Designing a minibinder against NinB

The target is NinB, a protein from an unclassified member of the Caudoviricetes, the tailed phages; the sequence shown may be a single domain of it.

Target sequence: MNDYKLNSETILGFMGLVNTLDLDQKSYRVKITEWRDKRSLSQNNLYWMWLNEISNQIEQRLKQCHDAETLHEYMKMQFCPQQEVAIGSNKASVKFRSTSKLQAGEMHHYLTKIEQWAIERGFKLTVPIDSQYAELAREQER

Starting binder, 80 residues: SKISEEDRREFREIAEELFKIMPPEEAKKHSDYYEPQFKKARGSSPRKFLLHFVLLALEMERYSPELFEKFIEFRDRILQ

In silico complex, binder last:
Amino acid sequence: MNDYKLNSETILGFMGLVNTLDLDQKSYRVKITEWRDKRSLSQNNLYWMWLNEISNQIEQRLKQCHDAETLHEYMKMQFCPQQEVAIGSNKASVKFRSTSKLQAGEMHHYLTKIEQWAIERGFKLTVPIDSQYAELAREQER
Amino acid sequence: SKISEEDRREFREIAEELFKIMPPEEAKKHSDYYEPQFKKARGSSPRKFLLHFVLLALEMERYSPELFEKFIEFRDRILQ
Repeated sequence: MNDYKLNSETILGFMGLVNTLDLDQKSYRVKITEWRDKRSLSQNNLYWMWLNEISNQIEQRLKQCHDAETLHEYMKMQFCPQQEVAIGSNKASVKFRSTSKLQAGEMHHYLTKIEQWAIERGFKLTVPIDSQYAELAREQER
Repeated sequence: SKISEEDRREFREIAEELFKIMPPEEAKKHSDYYEPQFKKARGSSPRKFLLHFVLLALEMERYSPELFEKFIEFRDRILQ
């Protein structure tokens, strides 16, 4: 696997590697994608862990069954970004909600809103230090 | 047993009082979200009915101890 972590500190080393290529005799395919370290807990896995933790605490606090799917629909109503779409030739707008279409930054923001919501209501949430959520939060605090 | 139409109406009145004291944008979001839930809850058992609405109880507790007490009394009565 030919991975190279390219950033402002490594660019000169990268150009050095490019200069070792046989560009006179060969053409090369280059793919550049955003660098992500492998993580033990994705944003989606953390999300559903939190929904289950909140559901369990609701059951203990109010003595009523509750489930993570109901919380999922509620959280989408509260915090999921919405997009207005015109239908027809100027008649109406329709809002769409979709967590499956959130990019990592949007999903992070969604999770921060849910964490705040939970804190305000006295729920305790687990944030593993090696999760993507915790990593992104540390990056924002720099 | 099934939740009666009178019980559904009573709970709806409690919820509408909550929506009057919430900030208007928040109240509208919750009202729009819960309107289909009220329709789906018709003919439900008391436990299924309460499953739809336990998150409103959390908001009642935040905004009005009086409404939260009404919710608790309602819950206890329909679960008898």

The target's site is mostly helical. It includes nonpolar and aromatic residues (Ile58, Leu62, Leu71, Tyr74, Met77, Trp117), charged residues (Arg61, Glu120, Arg121) and a loop bearing Gln64, Cys65 and His66.

All structures and effects on binding here are a prediction model's estimates, not measurements. Each mutant is made from the working design, the best binder so far, and compared with it.

1. In the binder's third helix, Val54 lies against the target's Ile58, Leu62, Gln64 and His66. What happens on changing valine 54 to glutamate?

Result: The mutant ranks lower and is set aside. Glu54 hydrogen-bonds to His66 but leaves the other neighbors, and binder Leu51 and Leu58 lose contact with target His66 and Leu62, respectively. A charge is probably costly beside this partly nonpolar surface.

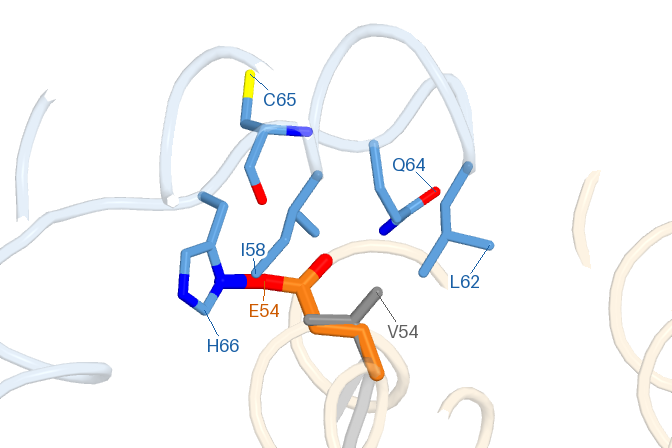
Valine 54 to glutamate near target Ile58, Leu62, Gln64 and His66, with the old side chain gray, the new one orange and target residues blue. These views use one predicted model apiece and draw its polar contacts as dashes; a bond that most other predictions lack is treated as absent in the text.

2. Binder Glu61, on the same helix, forms a salt bridge with target Arg61. What is the effect of mutating glutamate 61 to alanine?

Result: The mutant is far less likely to bind, by the model, and is dropped. Ala61 has no lasting target contact, and binder Leu58 and Arg75 slip away from target Leu62 and Gln64, respectively. The charge pair appears to anchor this part of the interface.

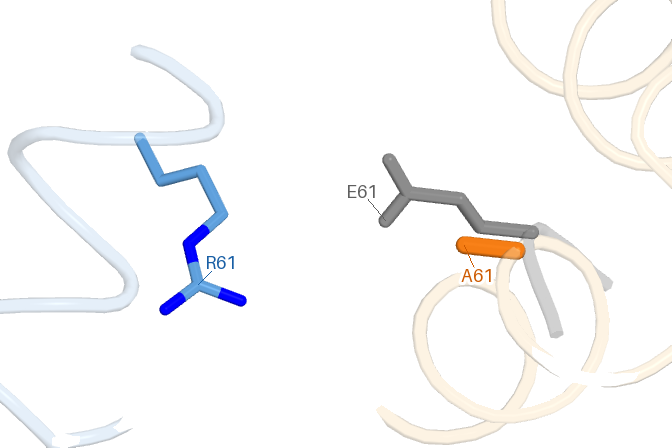
Glutamate 61 to alanine, beside target Arg61.

3. Binder Arg62, also in the third helix, rests against the similarly charged Arg121 of the target. How does arginine 62 to tyrosine fare?

Result: Predicted binding is improved, and this mutant becomes the working design. Tyr62 lies against both Glu120 and Arg121, while binder His30 gains target Met77 and Gln78, and some contacts elsewhere lapse. The neutral ring likely removes repulsion while offering the arginine a flat surface.

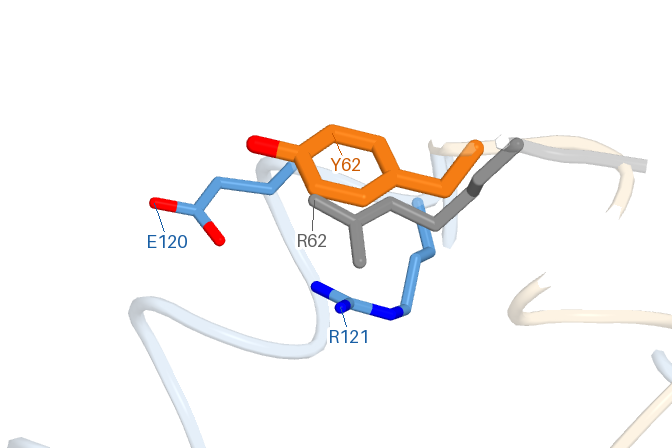
Arginine 62 to tyrosine, with target Glu120 and Arg121.

4. One helical turn back, binder Leu58 touches target Ile58, Leu62 and Phe123. What follows from changing leucine 58 to valine?

Result: The mutation is predicted to be beneficial and joins Tyr62 in the working design. Val58 keeps Ile58 and Phe123 and trades Leu62 for Trp117. Binder Tyr34 and Glu59 now reach target Tyr74, though some contacts with the target's loop are lost. The shorter side chain may let the helix settle better into this hydrophobic patch.

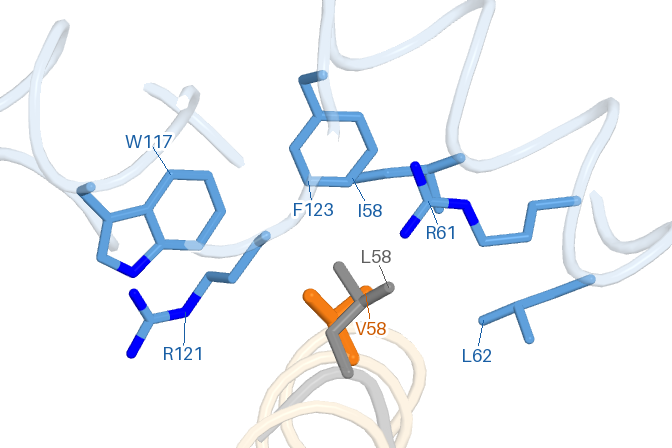
Leucine 58 to valine, among target Ile58, Leu62, Trp117 and Phe123.

5. Binder Leu55, in the third helix, meets target His66, Leu71 and Tyr74. What does leucine 55 to valine do?

Result: Predicted binding is unchanged, so Leu55 stays. Val55 retains only Tyr74, but binder Val54 gains target Ile58 and Leu62, which may offset the loss.

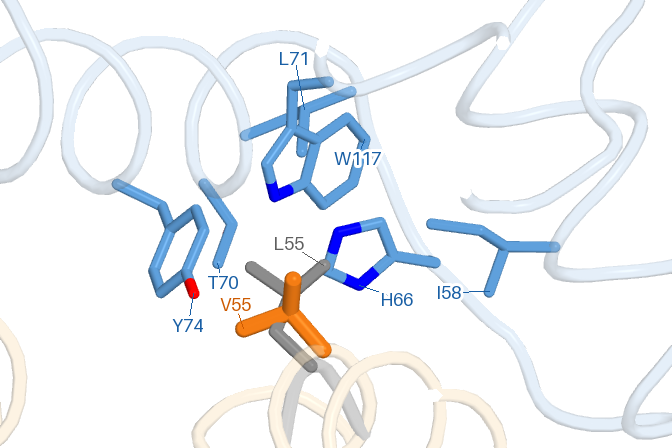
Leucine 55 to valine, near target His66, Leu71 and Tyr74.

6. Ser1, at the binder's amino terminus, has no stable contact with the target. How does serine 1 to glycine compare?

Result: The mutant ranks about the same and is not kept. Gly1 makes no stable contact either, as expected for a position away from the interface.

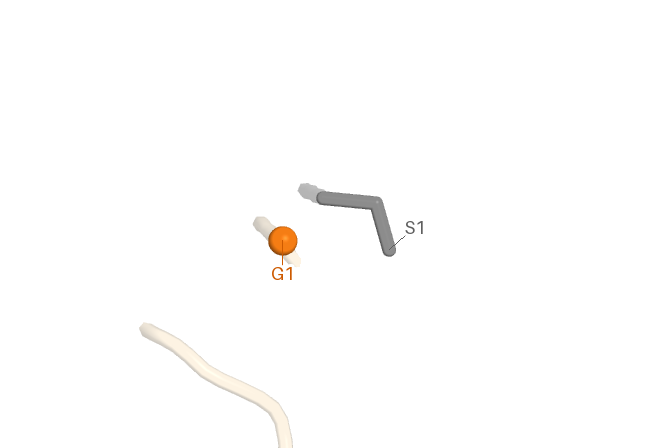
Serine 1 to glycine, with no target residue near enough to draw.

7. In the working design, binder Val54 touches only target Gln64. What comes of mutating valine 54 to glycine?

Result: The change is predicted to be neutral, and valine remains. The Gly54 backbone hydrogen-bonds to Gln64, as does binder Arg75, while binder Tyr33 and Glu59 lose their packing with target Tyr74. The valine side chain seems to contribute little in this design.

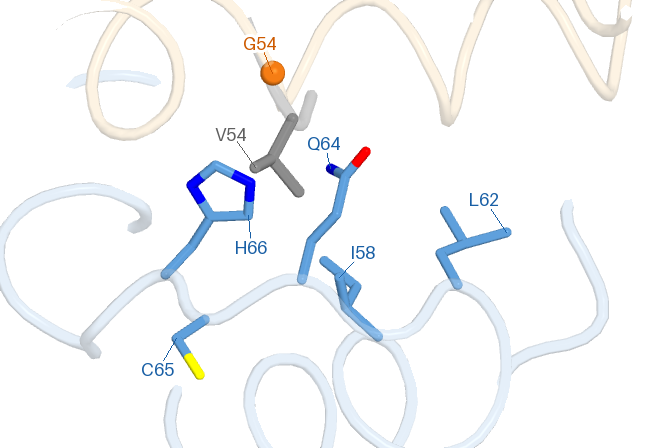
Valine 54 to glycine, beside target Gln64, Cys65 and His66.

8. Arg75, in the binder's fourth helix, hydrogen-bonds to the backbone of target Leu62. What is the outcome of arginine 75 to lysine?

Result: By the model, the mutant is about as likely to bind, and it is not adopted. Lys75 only grazes Leu62 and Gln64, suggesting that the hydrogen bond is dispensable.

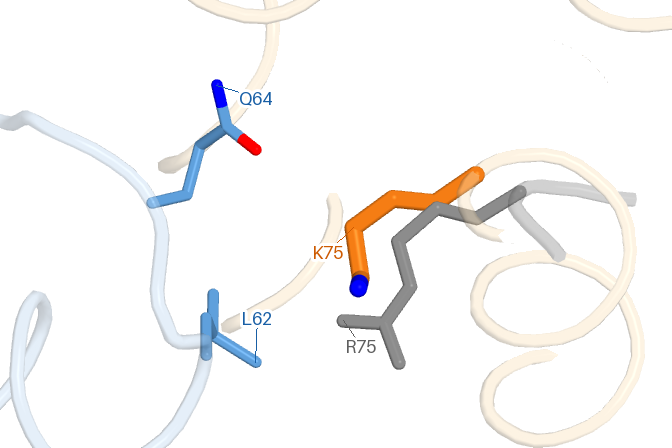
Arginine 75 to lysine, near target Leu62 and Gln64.

9. Binder Val54 again starts in contact with target Gln64. What is predicted for valine 54 to glutamine?

Result: The ranking holds level, and the working design stands. Gln54 touches Leu62 and His66 and hydrogen-bonds to Gln64 and the Cys65 backbone. These bonds may merely replace bonds to water. The contrast with glutamate points to charge as the earlier problem, although that mutant was made from the starting design.

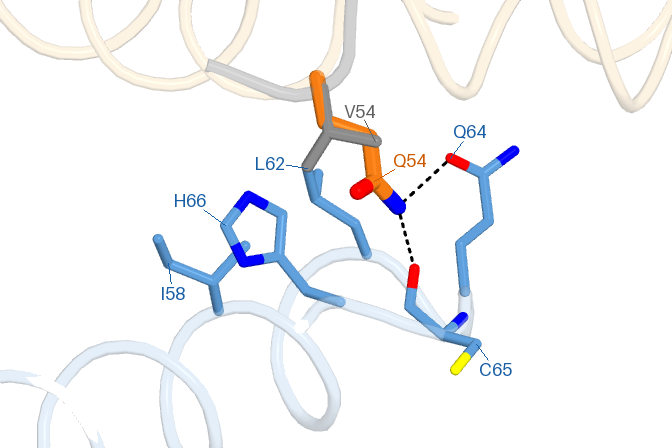
Valine 54 to glutamine, with target Leu62, Gln64, Cys65 and His66.

10. At the same binder position, next to target Gln64, how does valine 54 to alanine perform?

Result: Predicted binding is essentially the same, so alanine is passed over. Ala54 touches His66 instead, and binder Leu50, Leu51 and Leu55 pick up contacts nearby. The neighbors seem able to adjust around a small residue.

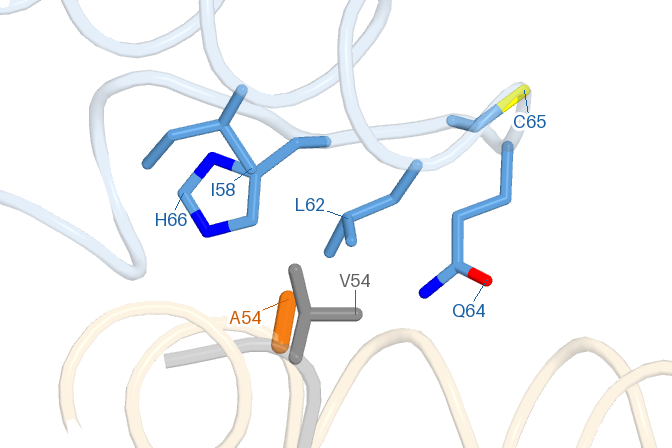
Valine 54 to alanine, near target Gln64 and His66.

11. Phe68, in the binder's fourth helix, sits against target Leu62. What happens with phenylalanine 68 to tyrosine?

Result: This mutation is predicted to be neutral and is left out. Tyr68 preserves the Leu62 contact, and its added hydroxyl finds no evident partner on the target.

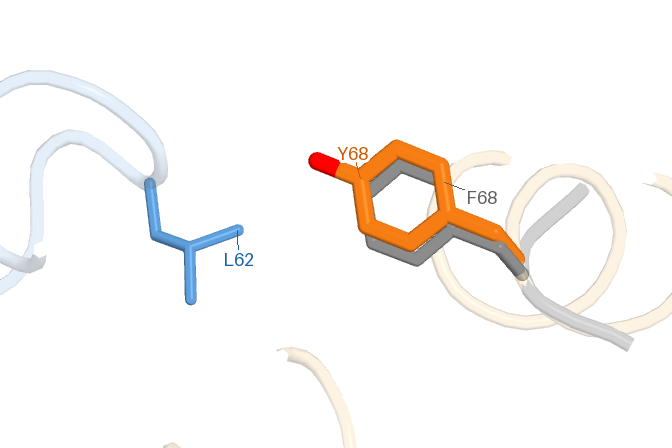
Phenylalanine 68 to tyrosine, beside target Leu62.

12. Returning to binder Val54 and its contact with target Gln64, what does valine 54 to leucine bring?

Result: The mutant ranks neither higher nor lower, and Val54 stays. Leu54 spreads across Ile58, Leu62, Gln64, Cys65 and His66, while binder Glu59 shifts its packing from target Tyr74 to Arg121. The contacts do not explain why broader coverage brings no gain.

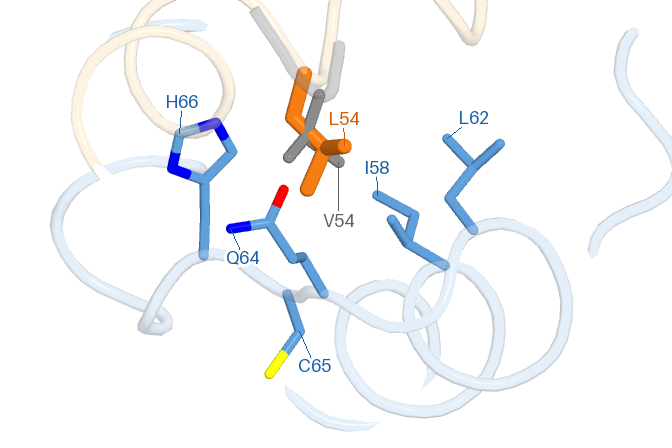
Valine 54 to leucine, among target Ile58, Leu62, Gln64, Cys65 and His66.

13. With binder Val54 still resting on target Gln64, what is the effect of valine 54 to asparagine?

Result: The model sees no real change in binding, and the mutant is not carried forward. Asn54 contacts Leu62 and His66 and hydrogen-bonds to the Cys65 backbone. As with glutamine, an uncharged amide appears to fit beside the loop without adding an advantage.

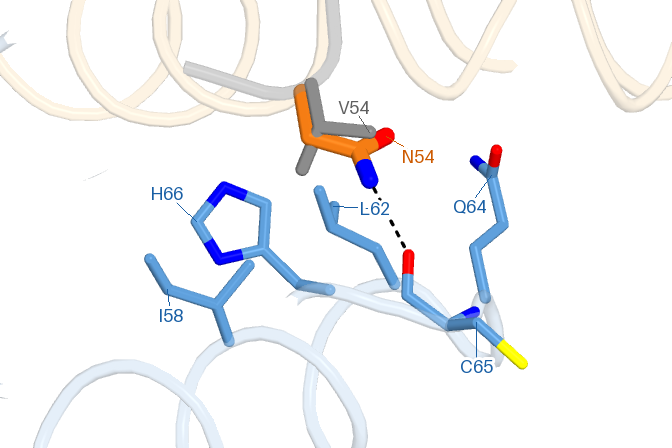
Valine 54 to asparagine, with target Leu62, Cys65 and His66.

14. In the binder's second helix, His30 hydrogen-bonds to target Tyr74 and lies against Tyr74, Met77 and Gln78. How does histidine 30 to asparagine fare?

Result: Predicted binding is unchanged, and His30 is retained. Asn30 keeps the hydrogen bond but loses the ring's packing, which therefore seems to matter little. The bond's own worth remains untested.

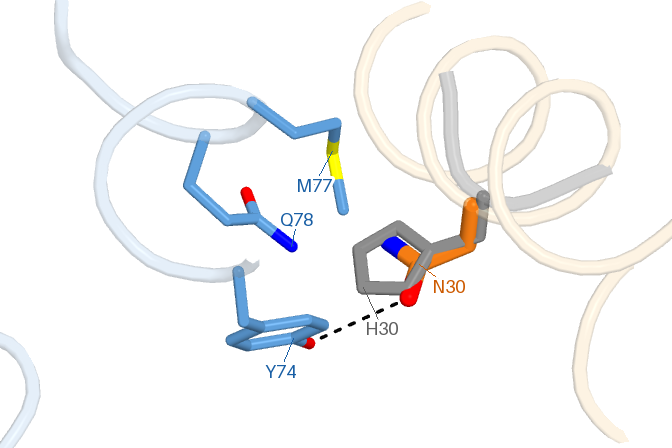
Histidine 30 to asparagine, near target Tyr74, Met77 and Gln78.

15. Binder Leu55 is in contact with target His66, Leu71 and Tyr74. What follows from leucine 55 to tyrosine?

Result: The mutant ranks level with the working design and does not replace it. Tyr55 keeps those neighbors, adds Ile58 and Thr70, and hydrogen-bonds to His66 and the Leu71 backbone. Binder Glu59 loses its packing with target Tyr74. Since valine also ties, size seems not to be decisive here.

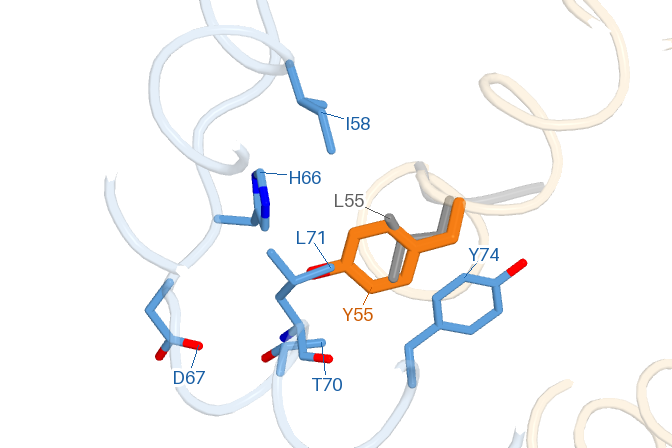
Leucine 55 to tyrosine, among target Ile58, His66, Thr70, Leu71 and Tyr74.

16. Binder Arg75 donates a hydrogen bond to the target's Leu62 backbone. What comes of arginine 75 to methionine?

Result: The effect is predicted to be neutral, so arginine stays. Met75 gives up the bond and leans on Gln64. Together with the lysine mutant, this suggests that neither the bond nor the positive charge is needed.

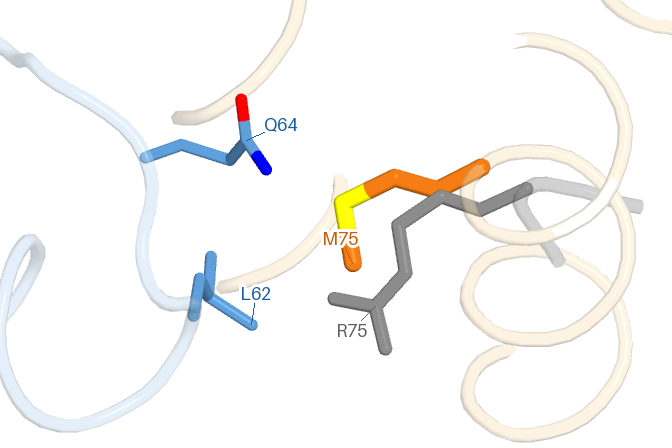
Arginine 75 to methionine, beside target Leu62 and Gln64.

17. Leu50, in the binder's third helix, just brushes target Gln64. What does leucine 50 to threonine do?

Result: The mutant is no more or less likely to bind, by the model, and is set aside. Thr50 and binder Arg75 both hydrogen-bond to Gln64, while binder Val54 moves from it toward target Leu62 and His66. The loop apparently accepts several comparable arrangements.

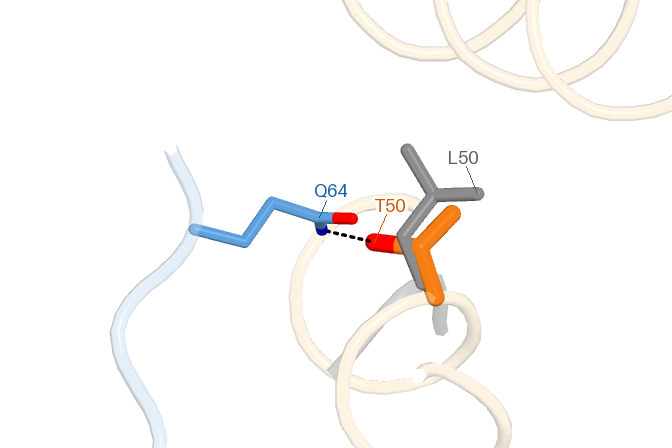
Leucine 50 to threonine, next to target Gln64.

18. Tyr33, in the binder's second helix, lies against target Tyr74 and Met77. How does tyrosine 33 to histidine compare?

Result: The ranking is about the same, and Tyr33 remains. The smaller ring of His33 keeps Met77 but loses Tyr74, a contact that seems expendable.

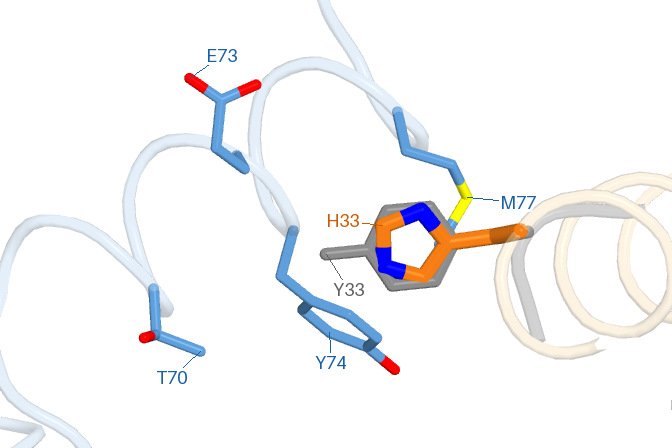
Tyrosine 33 to histidine, near target Tyr74 and Met77.

19. Binder Phe68 rests its ring on target Leu62. What is the outcome of phenylalanine 68 to leucine?

Result: Predicted binding holds steady, and the mutation is not kept. Leu68 scarcely reaches Leu62, while binder Val54 and Arg75 gain target His66 and Gln64, respectively. An aromatic ring appears optional here.

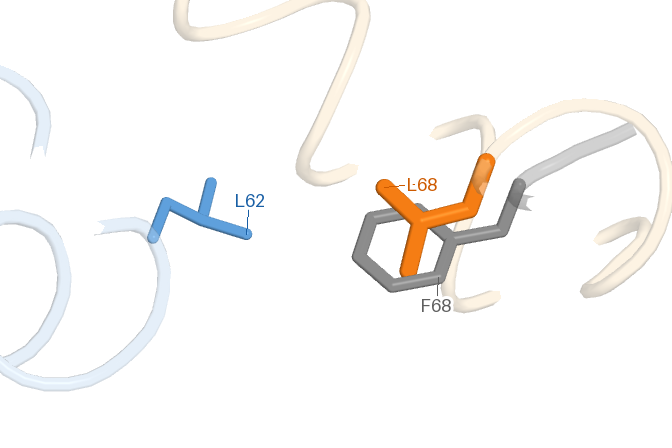
Phenylalanine 68 to leucine, beside target Leu62.

The best design overall is mutant 4, which carries arginine 62 to tyrosine and leucine 58 to valine. It ranks far higher than the starting binder, and the model is confident in its interface.

Final binder: SKISEEDRREFREIAEELFKIMPPEEAKKHSDYYEPQFKKARGSSPRKFLLHFVLLAVEMEYYSPELFEKFIEFRDRILQ

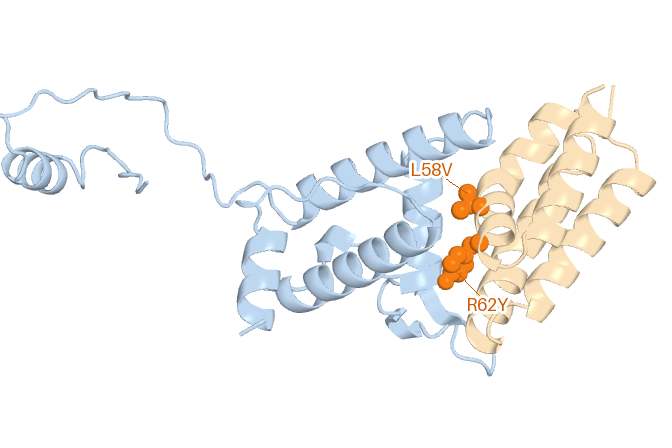
The final complex, with the target pale blue, the binder pale orange and the side chains that differ from the start as orange spheres.

For this target, the predictions favor an interface centered on the binder's third helix. Position 61 needs a partner for target Arg61, supplied here by glutamate. Position 62 favors an uncharged aromatic side chain over arginine: in the final model, Tyr62 lies against target Glu120 and Arg121 and hydrogen-bonds to Glu120. Position 58 favors a compact hydrophobic residue, valine over leucine, against target Ile58, Trp117 and Phe123. Binder Glu59 forms a salt bridge with target Arg121 and hydrogen-bonds to Tyr74 and Trp117, but no mutant tests it.

The surrounding positions look more permissive. Binder position 54 accepts every uncharged residue tried, and positions 30, 33, 50, 55, 68 and 75 tolerate their substitutions, with added contacts bringing no predicted gain. The predictions argue against removing the salt bridge to target Arg61, setting a positive charge against target Arg121 or placing a negative charge at binder position 54.